Substitutions in an antibody Fv against acylphosphatase

The target is acylphosphatase from Acetobacteraceae: MIAKSLILTGRVQGVGFRDWMMVRARRLGLAGWVRNRRDGSLEALVAGDAPAVEELLRACRRGPPGAEVVTVTEDFAEPPVEPGFVKRPTAAVAGQG

The starting Fv, numbered sequentially along each chain: VH: QVQLQQPGAELVKPGASVKMSCKASGYTFTNYNMTWVKQRPGQGLEWIGDIDADYGSTNYNEKFKSKATLTVDTSSSTAYMQLRSLTSEDSAVYYCARGNNYTNPNTPLESYWGQGTSVTVSS VL: DIVLTQSPVSLAVSLGQRATISCRASESLLLNGYLFLYWYQQKPGQAPKLLIYRASNLASGIPARFSGSGSRTDFTLTIHPVEADDVATYYCQQGAKLPPTFGGGTKLEIK

Predicted complex (target, then binder):
Amino acid sequence: MIAKSLILTGRVQGVGFRDWMMVRARRLGLAGWVRNRRDGSLEALVAGDAPAVEELLRACRRGPPGAEVVTVTEDFAEPPVEPGFVKRPTAAVAGQG
Amino acid sequence: QVQLQQPGAELVKPGASVKMSCKASGYTFTNYNMTWVKQRPGQGLEWIGDIDADYGSTNYNEKFKSKATLTVDTSSSTAYMQLRSLTSEDSAVYYCARGNNYTNPNTPLESYWGQGTSVTVSS
Amino acid sequence: DIVLTQSPVSLAVSLGQRATISCRASESLLLNGYLFLYWYQQKPGQAPKLLIYRASNLASGIPARFSGSGSRTDFTLTIHPVEADDVATYYCQQGAKLPPTFGGGTKLEIK
Repeated sequence: MIAKSLILTGRVQGVGFRDWMMVRARRLGLAGWVRNRRDGSLEALVAGDAPAVEELLRACRRGPPGAEVVTVTEDFAEPPVEPGFVKRPTAAVAGQG
Repeated sequence: QVQLQQPGAELVKPGASVKMSCKASGYTFTNYNMTWVKQRPGQGLEWIGDIDADYGSTNYNEKFKSKATLTVDTSSSTAYMQLRSLTSEDSAVYYCARGNNYTNPNTPLESYWGQGTSVTVSS
Repeated sequence: DIVLTQSPVSLAVSLGQRATISCRASESLLLNGYLFLYWYQQKPGQAPKLLIYRASNLASGIPARFSGSGSRTDFTLTIHPVEADDVATYYCQQGAKLPPTFGGGTKLEIK
């Protein structure tokens, strides 16, 4: 059982990435969330069984059709407080606006 | 070694449909999306759409939504494109190309294309 | 759709000289801090071959005599020195906005 935070850059918004990730995360039994950030990046928290988390990370490196992922930054994180995997509202970039 | 095999040519009648294949080898098929591109002399290159080789979801150029259908068969590592209601405008070379995957920043991007299928629509 | 305009339509260059091909976009190709402009080489009867990705990065296996530069809407492919193997048509392609679109091509010949 692990939790990871992700920041994805590139053409990652406007391509159905959040829905695509939510469908995959739910099939893998993962908890967490995904959201757009105002700087154009995509942010996620992903938690669950380590092989399942790694499978989702591998898929995110390619992204859905129409995406062009340039970087994926991952760090260990605190597990989410809520069960399930959901989309969250668009967030400000680091430093809170 | 990565290869994308496409049939060389298809001769078809106006109004018919054609389904062409792109058979992948040398890599894990489900780790990459598959892109399709049309090329006519004088019209240049046009992006048709992408397909997720794992789950089959697609993203189409609006211009081709009513013309092309993209599918995959993961058991045979093969992507397919069907073109319907063929006209002379559809006579072209059609390429499949493996989509990009995130790479280490220190590793140059690799790109792989099939050699193309030449579709000729004639009455 | 973003329109890419290449110039010149064709050029002839002596072996060993510099070839310069330009691509102008109708909208900025800057997205999320990256320039989504790609250069391809295509020889007759062959698939396009990626030369340059994200404006200035050499693709795997591409010799350093190919280079790319540019900003937002104005981009350049430079070949120096030109070799006989470079006879081809060159295309720019944008990936900043769906659908991805291509320039009309520039045919390079040896003088």

None of these binders has been made or tested; all structures and binding effects are predictions.

1. Is the light-chain L98R variant predicted to be a poorer binder than the starting sequence? Result: Yes, a far poorer one. L98, in CDR-L3, rests against target loop residue G66, and with arginine there the complex cannot be modelled reliably. A long, positive side chain may fit badly so near target R11. The starting design remains the parent sequence.

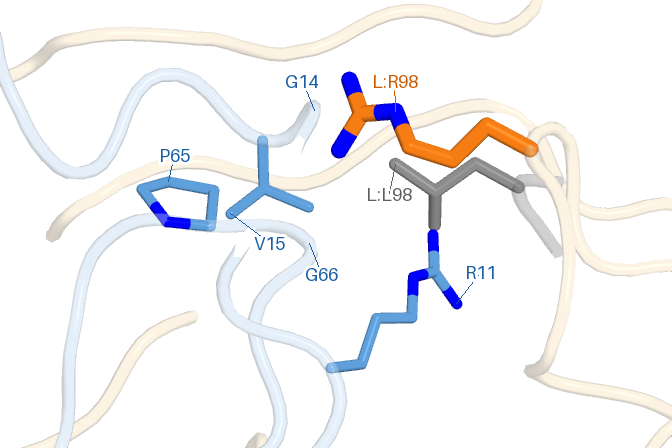
Light-chain L98R, with the old side chain in gray, the new one in orange, and target R11, G14, V15, P65 and G66 in blue. Throughout, dashed lines are the polar contacts of just the one model drawn; the text goes by what most predictions agree on, which may be fewer bonds.

2. Up, down or flat: how do heavy-chain A53P and N101L together affect predicted binding? Result: Up. In CDR-H2, P53 packs against target R62, whereas alanine has no steady contact. In CDR-H3, L101 lies against target R61 and R62, as asparagine does. Heavy-chain T30 gains a backbone hydrogen bond to target R58, and heavy-chain D54 gains a salt bridge to R58 and packing against target R24. Proline may steady its loop and leucine may suit the arginines' nonpolar stems, but neither is tested alone. Both enter the parent sequence.

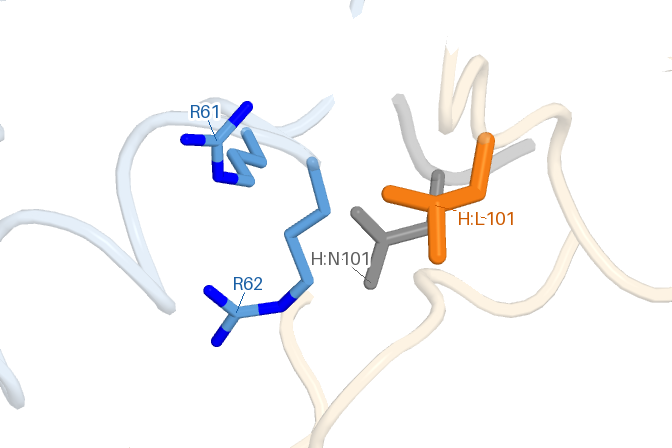
Heavy-chain N101L beside target R61 and R62.

3. Is light-chain L98R expected to impair binding in this new parent sequence? Result: Yes, severely. Leucine again contacts target G66, and the arginine variant again has no dependable placement. The heavy-chain substitutions apparently do nothing to accommodate it, and L98 stays.

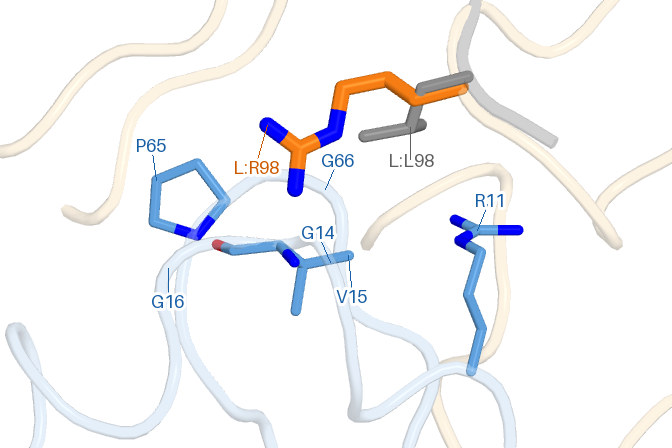
Light-chain L98R overlaid on the parent pose, near target R11, V15, P65 and G66.

4. How would heavy-chain N33D change the modelled interaction with the target? Result: It would weaken it greatly. N33, in CDR-H1, hydrogen-bonds to target R62 and the backbone of G63 and P64; with aspartate, no convincing complex emerges. Aspartate lacks the amide group that can donate hydrogen bonds to backbone carbonyls, which probably matters more than any attraction to R62. N33 is retained.

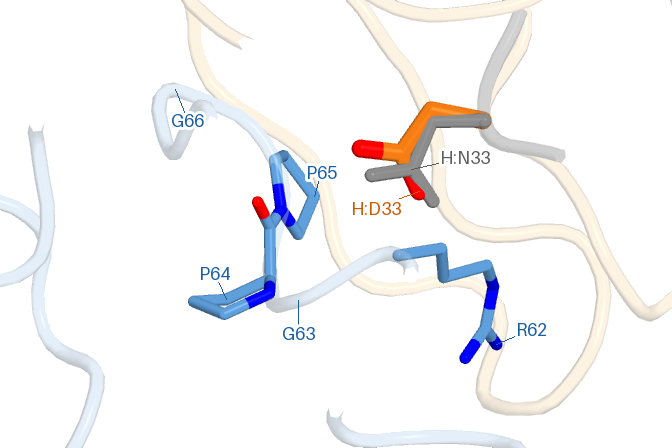
Heavy-chain N33D overlaid on the parent pose, along target R62 through G66.

5. Is the variant with light-chain L31Q and L98V a poorer predicted binder than the parent sequence? Result: Yes, much poorer. L31, in CDR-L1, leans on target R11, and L98 on target G66, while the variant's binding geometry is uncertain. Making one leucine polar or shortening the other could remove useful packing, but this trial cannot separate the two effects. Neither substitution is kept.

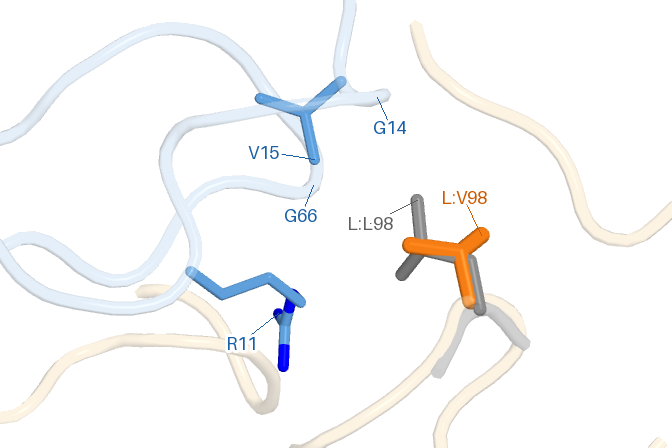
Light-chain L98V overlaid on the parent pose, with target R11, G14, V15 and G66.

6. Up, down or flat: what does light-chain R54K do to computed binding? Result: Down, by a large margin. R54, in CDR-L2, lies against target V70, and the lysine variant cannot be placed with confidence. Since the charge is preserved, arginine's reach or its flat guanidinium group seems to be what counts. R54 stays.

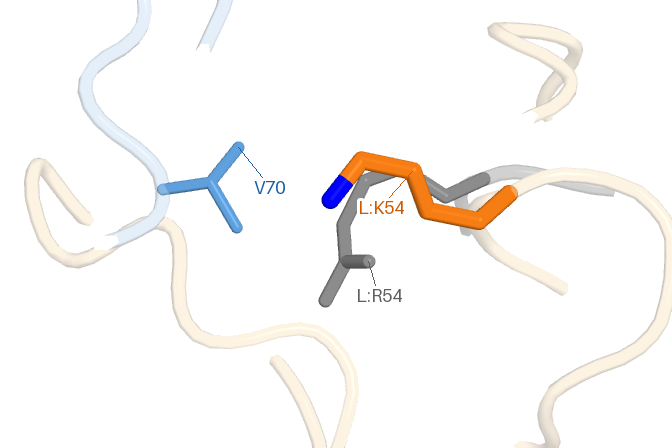
Light-chain R54K overlaid on the parent pose, next to target V70.

7. Does heavy-chain Y102K impair predicted binding? Result: Yes, it is badly impaired. In the parent sequence, this CDR-H3 tyrosine hydrogen-bonds to target E68 and covers strand residues E68, V69 and V70. Lysine yields no trustworthy arrangement. Although it could in principle pair with E68, a flexible, charged side chain is probably a poor match for the valines. The substitution is dropped.

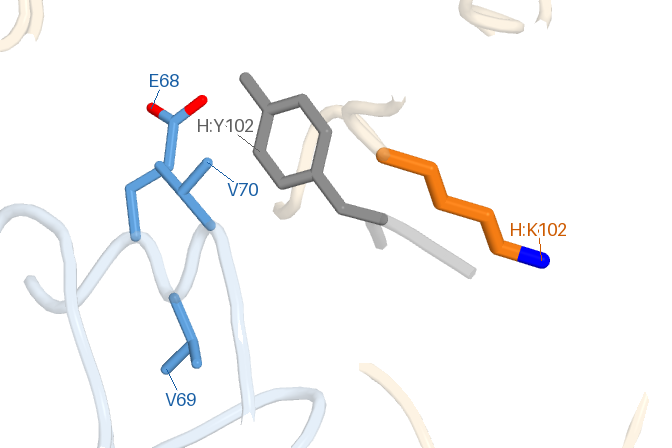
Heavy-chain Y102K overlaid on the parent pose, with target E68, V69 and V70.

8. How would heavy-chain Y102F change the predicted interaction? Result: It likely wouldn't change it. Phenylalanine gives up the hydrogen bond to target E68 and the contact with V69, but its ring still meets E68 and V70. The hydroxyl therefore looks dispensable as long as nonpolar packing remains. The parent sequence keeps Y102.

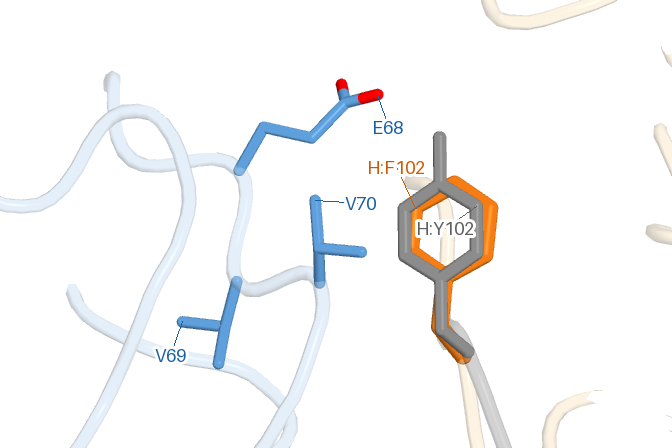
Heavy-chain Y102F beside target E68, V69 and V70.

9. Is the variant with heavy-chain T30F and D52F expected to bind more poorly than the parent sequence? Result: Yes, far more poorly. T30, in CDR-H1, hydrogen-bonds through its backbone to target R58 and R62. D52, in CDR-H2, forms salt bridges with target R24 and R62, hydrogen-bonds to W20 and touches P65. The variant has no reliable bound structure. Replacing that well-connected carboxylate with a bulky ring is the likelier cause, though neither substitution is isolated. Both are discarded.

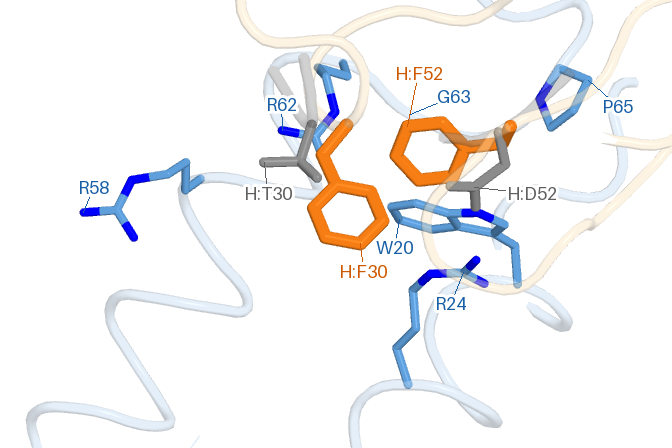
Heavy-chain D52F and T30F among target W20, R24, R58, R62 and P65.

10. Up, down or flat: how do heavy-chain S57D and Y102V affect modelled binding? Result: Flat. S57, in CDR-H2, only grazes target W20 and P65, whereas aspartate settles against P65. V102 loses the contacts with target E68 but packs against R61, V69, V70 and T71, and its backbone hydrogen-bonds to that of R61. Elsewhere, heavy-chain N33 loses its hydrogen bond to target R62, and heavy-chain D54 loses packing on target R24 and its salt bridge to R58. Gains and losses may cancel, and the parent sequence stands.

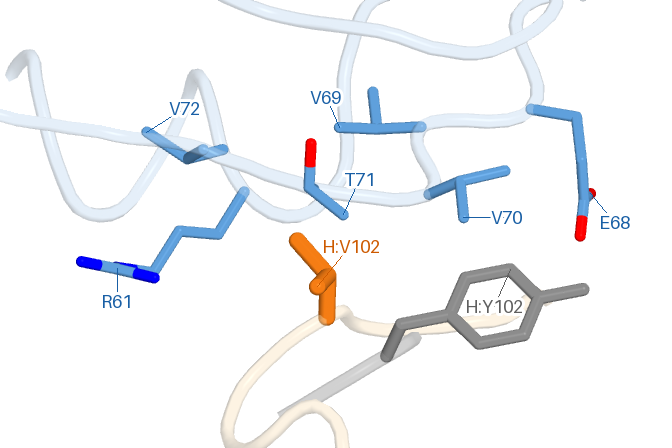
Heavy-chain Y102V with target R61 and E68 through V72.

11. Are heavy-chain P53G and light-chain F36Y together predicted to impair binding? Result: Yes, greatly. P53 contacts target R62, and F36, in CDR-L1, nestles among target G10, R11, E68 and V70. With both replaced, the Fv has no clear position on the target. Glycine may loosen CDR-H2, or the added hydroxyl may crowd a snug site; either could be responsible. Neither is adopted.

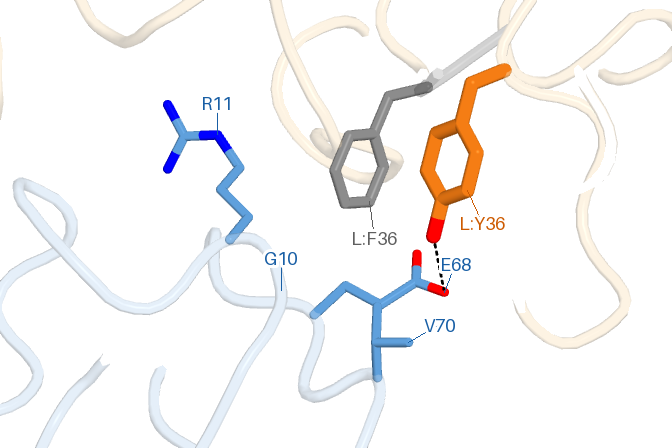
Light-chain F36Y amid target G10, R11, E68 and V70.

12. How would heavy-chain T30I change the computed interaction? Result: It would likely leave its strength much the same. The backbone hydrogen bond to target R62 survives, while the one to R58 goes. Heavy-chain D54 also loses packing on target R24 and a salt bridge to R62. Position 30 binds through its main chain, which may explain why isoleucine is tolerated. T30 remains.

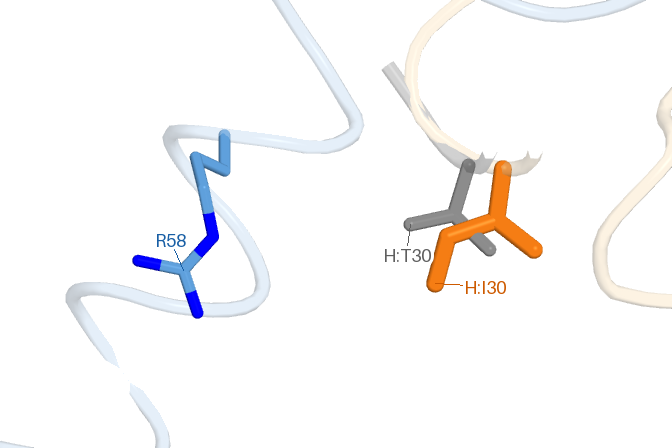
Heavy-chain T30I near target R58.

13. Is the light-chain G95R variant a poorer predicted binder than the parent sequence? Result: No, it is a better one. G95, in CDR-L3, makes a backbone hydrogen bond to target R11; arginine instead packs against target E68 and forms a salt bridge with it. Light-chain L98 gains contact with target R11, while heavy-chain T30 and D54 lose their bonds to target R58. The new charge pair plausibly outweighs those losses. G95R joins the parent sequence.

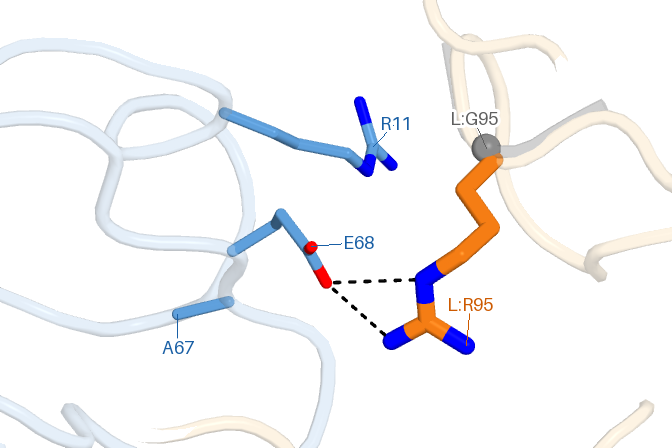
Light-chain G95R with target R11, A67 and E68.

14. Up, down or flat: how does light-chain L98V alone affect predicted binding? Result: Flat. Leucine sits against target R11 and G66, which the shorter valine only brushes, and heavy-chain N59 loses its contact with G66. Close packing here thus seems optional. This points to light-chain L31Q as the main problem in trial 5, although the parent sequence has since changed. L98 is kept.

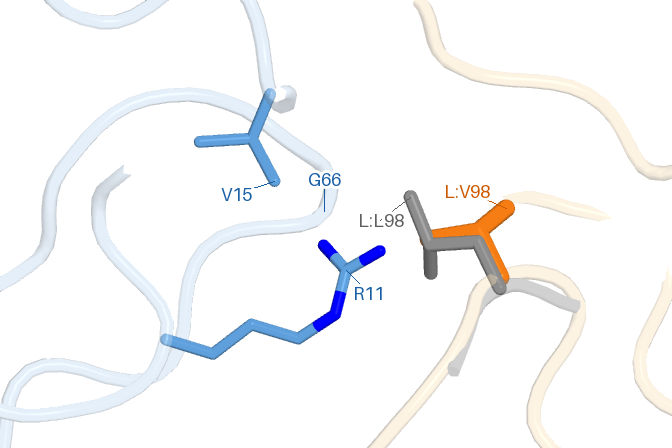
Light-chain L98V near target R11, V15 and G66.

15. Does heavy-chain S57E impair modelled binding? Result: No, it is predicted to improve it. Where serine scarcely reaches target W20 and P65, glutamate packs against P65 and forms a salt bridge with target helix residue R24. Heavy-chain N33 loses its hydrogen bond to target R62, and heavy-chain N59 its packing on target G66. Aspartate makes no such bridge in trial 10, so glutamate's extra length probably matters. S57E is carried forward.

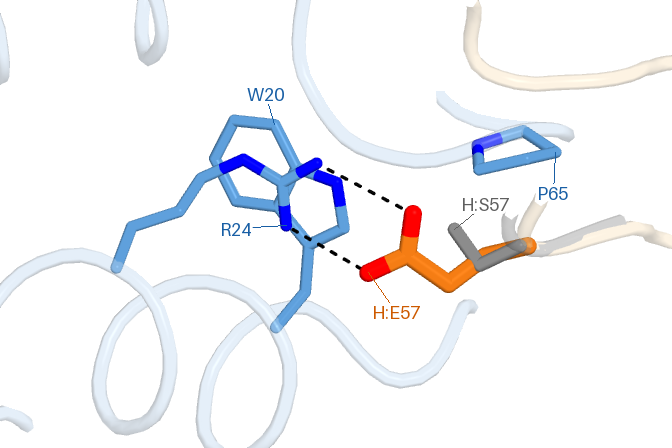
Heavy-chain S57E with target W20, R24 and P65.

16. How would heavy-chain N31D change the predicted interaction? Result: It would likely make no difference. N31, in CDR-H1, has only a glancing contact with target R62, while aspartate forms a salt bridge with target R58. That pairing may barely repay the cost of taking both charges away from water. The parent sequence is unchanged.

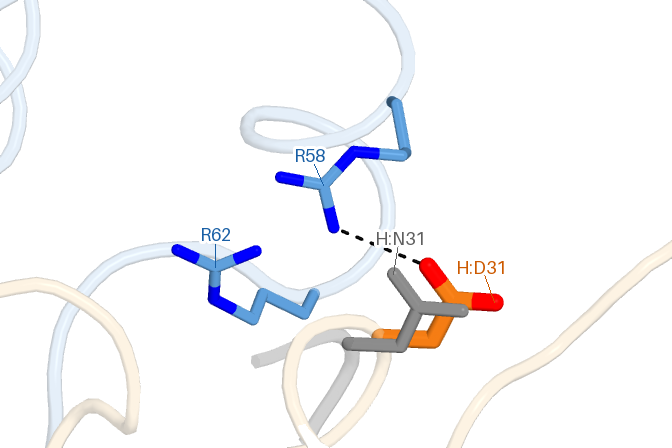
Heavy-chain N31D beside target R58 and R62.

17. Is the variant with heavy-chain N31D and T107E expected to be a poorer binder than the parent sequence? Result: Yes, a poorer binder. D31 now only skims target R58 and R62, and heavy-chain N100 loses its packing on target E68. Position 107, in CDR-H3, has no steady target contact as either threonine or glutamate. Because N31D alone is neutral, T107E is implicated, by itself or in combination, but the contacts do not clearly show why. Neither substitution is kept.

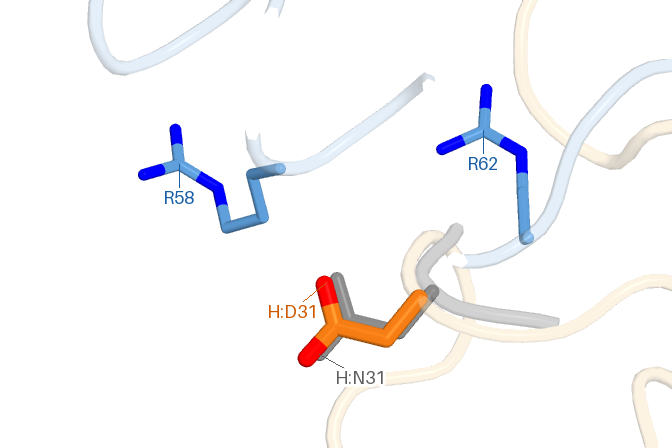
Heavy-chain N31D with target R58 and R62.

The best design carries heavy-chain A53P, S57E and N101L with light-chain G95R. Its interface is modelled with confidence, and it is predicted to bind far better than the starting Fv.

Its sequence is: VH: QVQLQQPGAELVKPGASVKMSCKASGYTFTNYNMTWVKQRPGQGLEWIGDIDPDYGETNYNEKFKSKATLTVDTSSSTAYMQLRSLTSEDSAVYYCARGNLYTNPNTPLESYWGQGTSVTVSS VL: DIVLTQSPVSLAVSLGQRATISCRASESLLLNGYLFLYWYQQKPGQAPKLLIYRASNLASGIPARFSGSGSRTDFTLTIHPVEADDVATYYCQQRAKLPPTFGGGTKLEIK

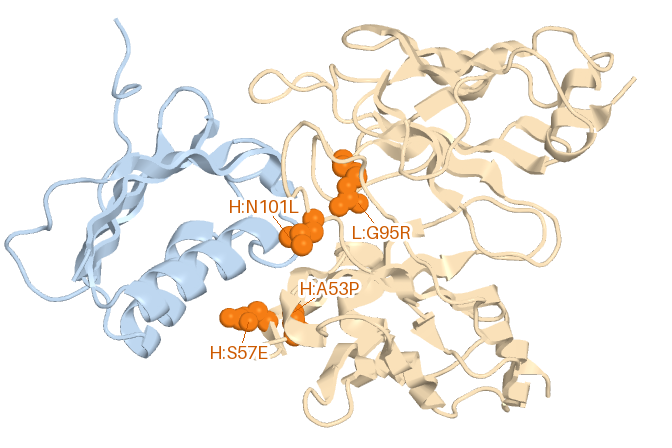
The whole final complex, with the target in pale blue, the binder in pale orange and the side chains that differ from the start as orange spheres.

The predictions favor a binder that matches two oppositely charged parts of this target. Target R24 and R62 call for acidic side chains in CDR-H2: heavy-chain D52, D54 and a glutamate long enough to reach R24 from position 57. Target E68 calls for arginine at light-chain 95, alongside hydrogen bonds from light-chain Y38 and heavy-chain N100. The backbone of the target's G63 to G66 loop is held by heavy-chain N33, D50 and N59, with a neutral amide preferred at 33.

Around these polar contacts, the models favor close packing. Heavy-chain P53 and L101, supported only as a pair, lie against target R62. Heavy-chain 102 suits an uncharged side chain over target V70: tyrosine, phenylalanine or, at least alongside S57D, valine. Light-chain L31, F36 and R54 cover the patch around target R11 and V70 and are best retained, though only R54 is probed alone. Light-chain 98 accepts leucine or valine.

The substitutions predicted to be worth avoiding are light-chain L98R and R54K and heavy-chain N33D and Y102K, with heavy-chain D52F and T107E and light-chain L31Q suspect from paired trials. Heavy-chain P53G combined with light-chain F36Y is also disfavored. A new salt bridge is no guarantee: those to target R24 and E68 accompany better predicted binding, while the one from heavy-chain 31 to target R58 does not.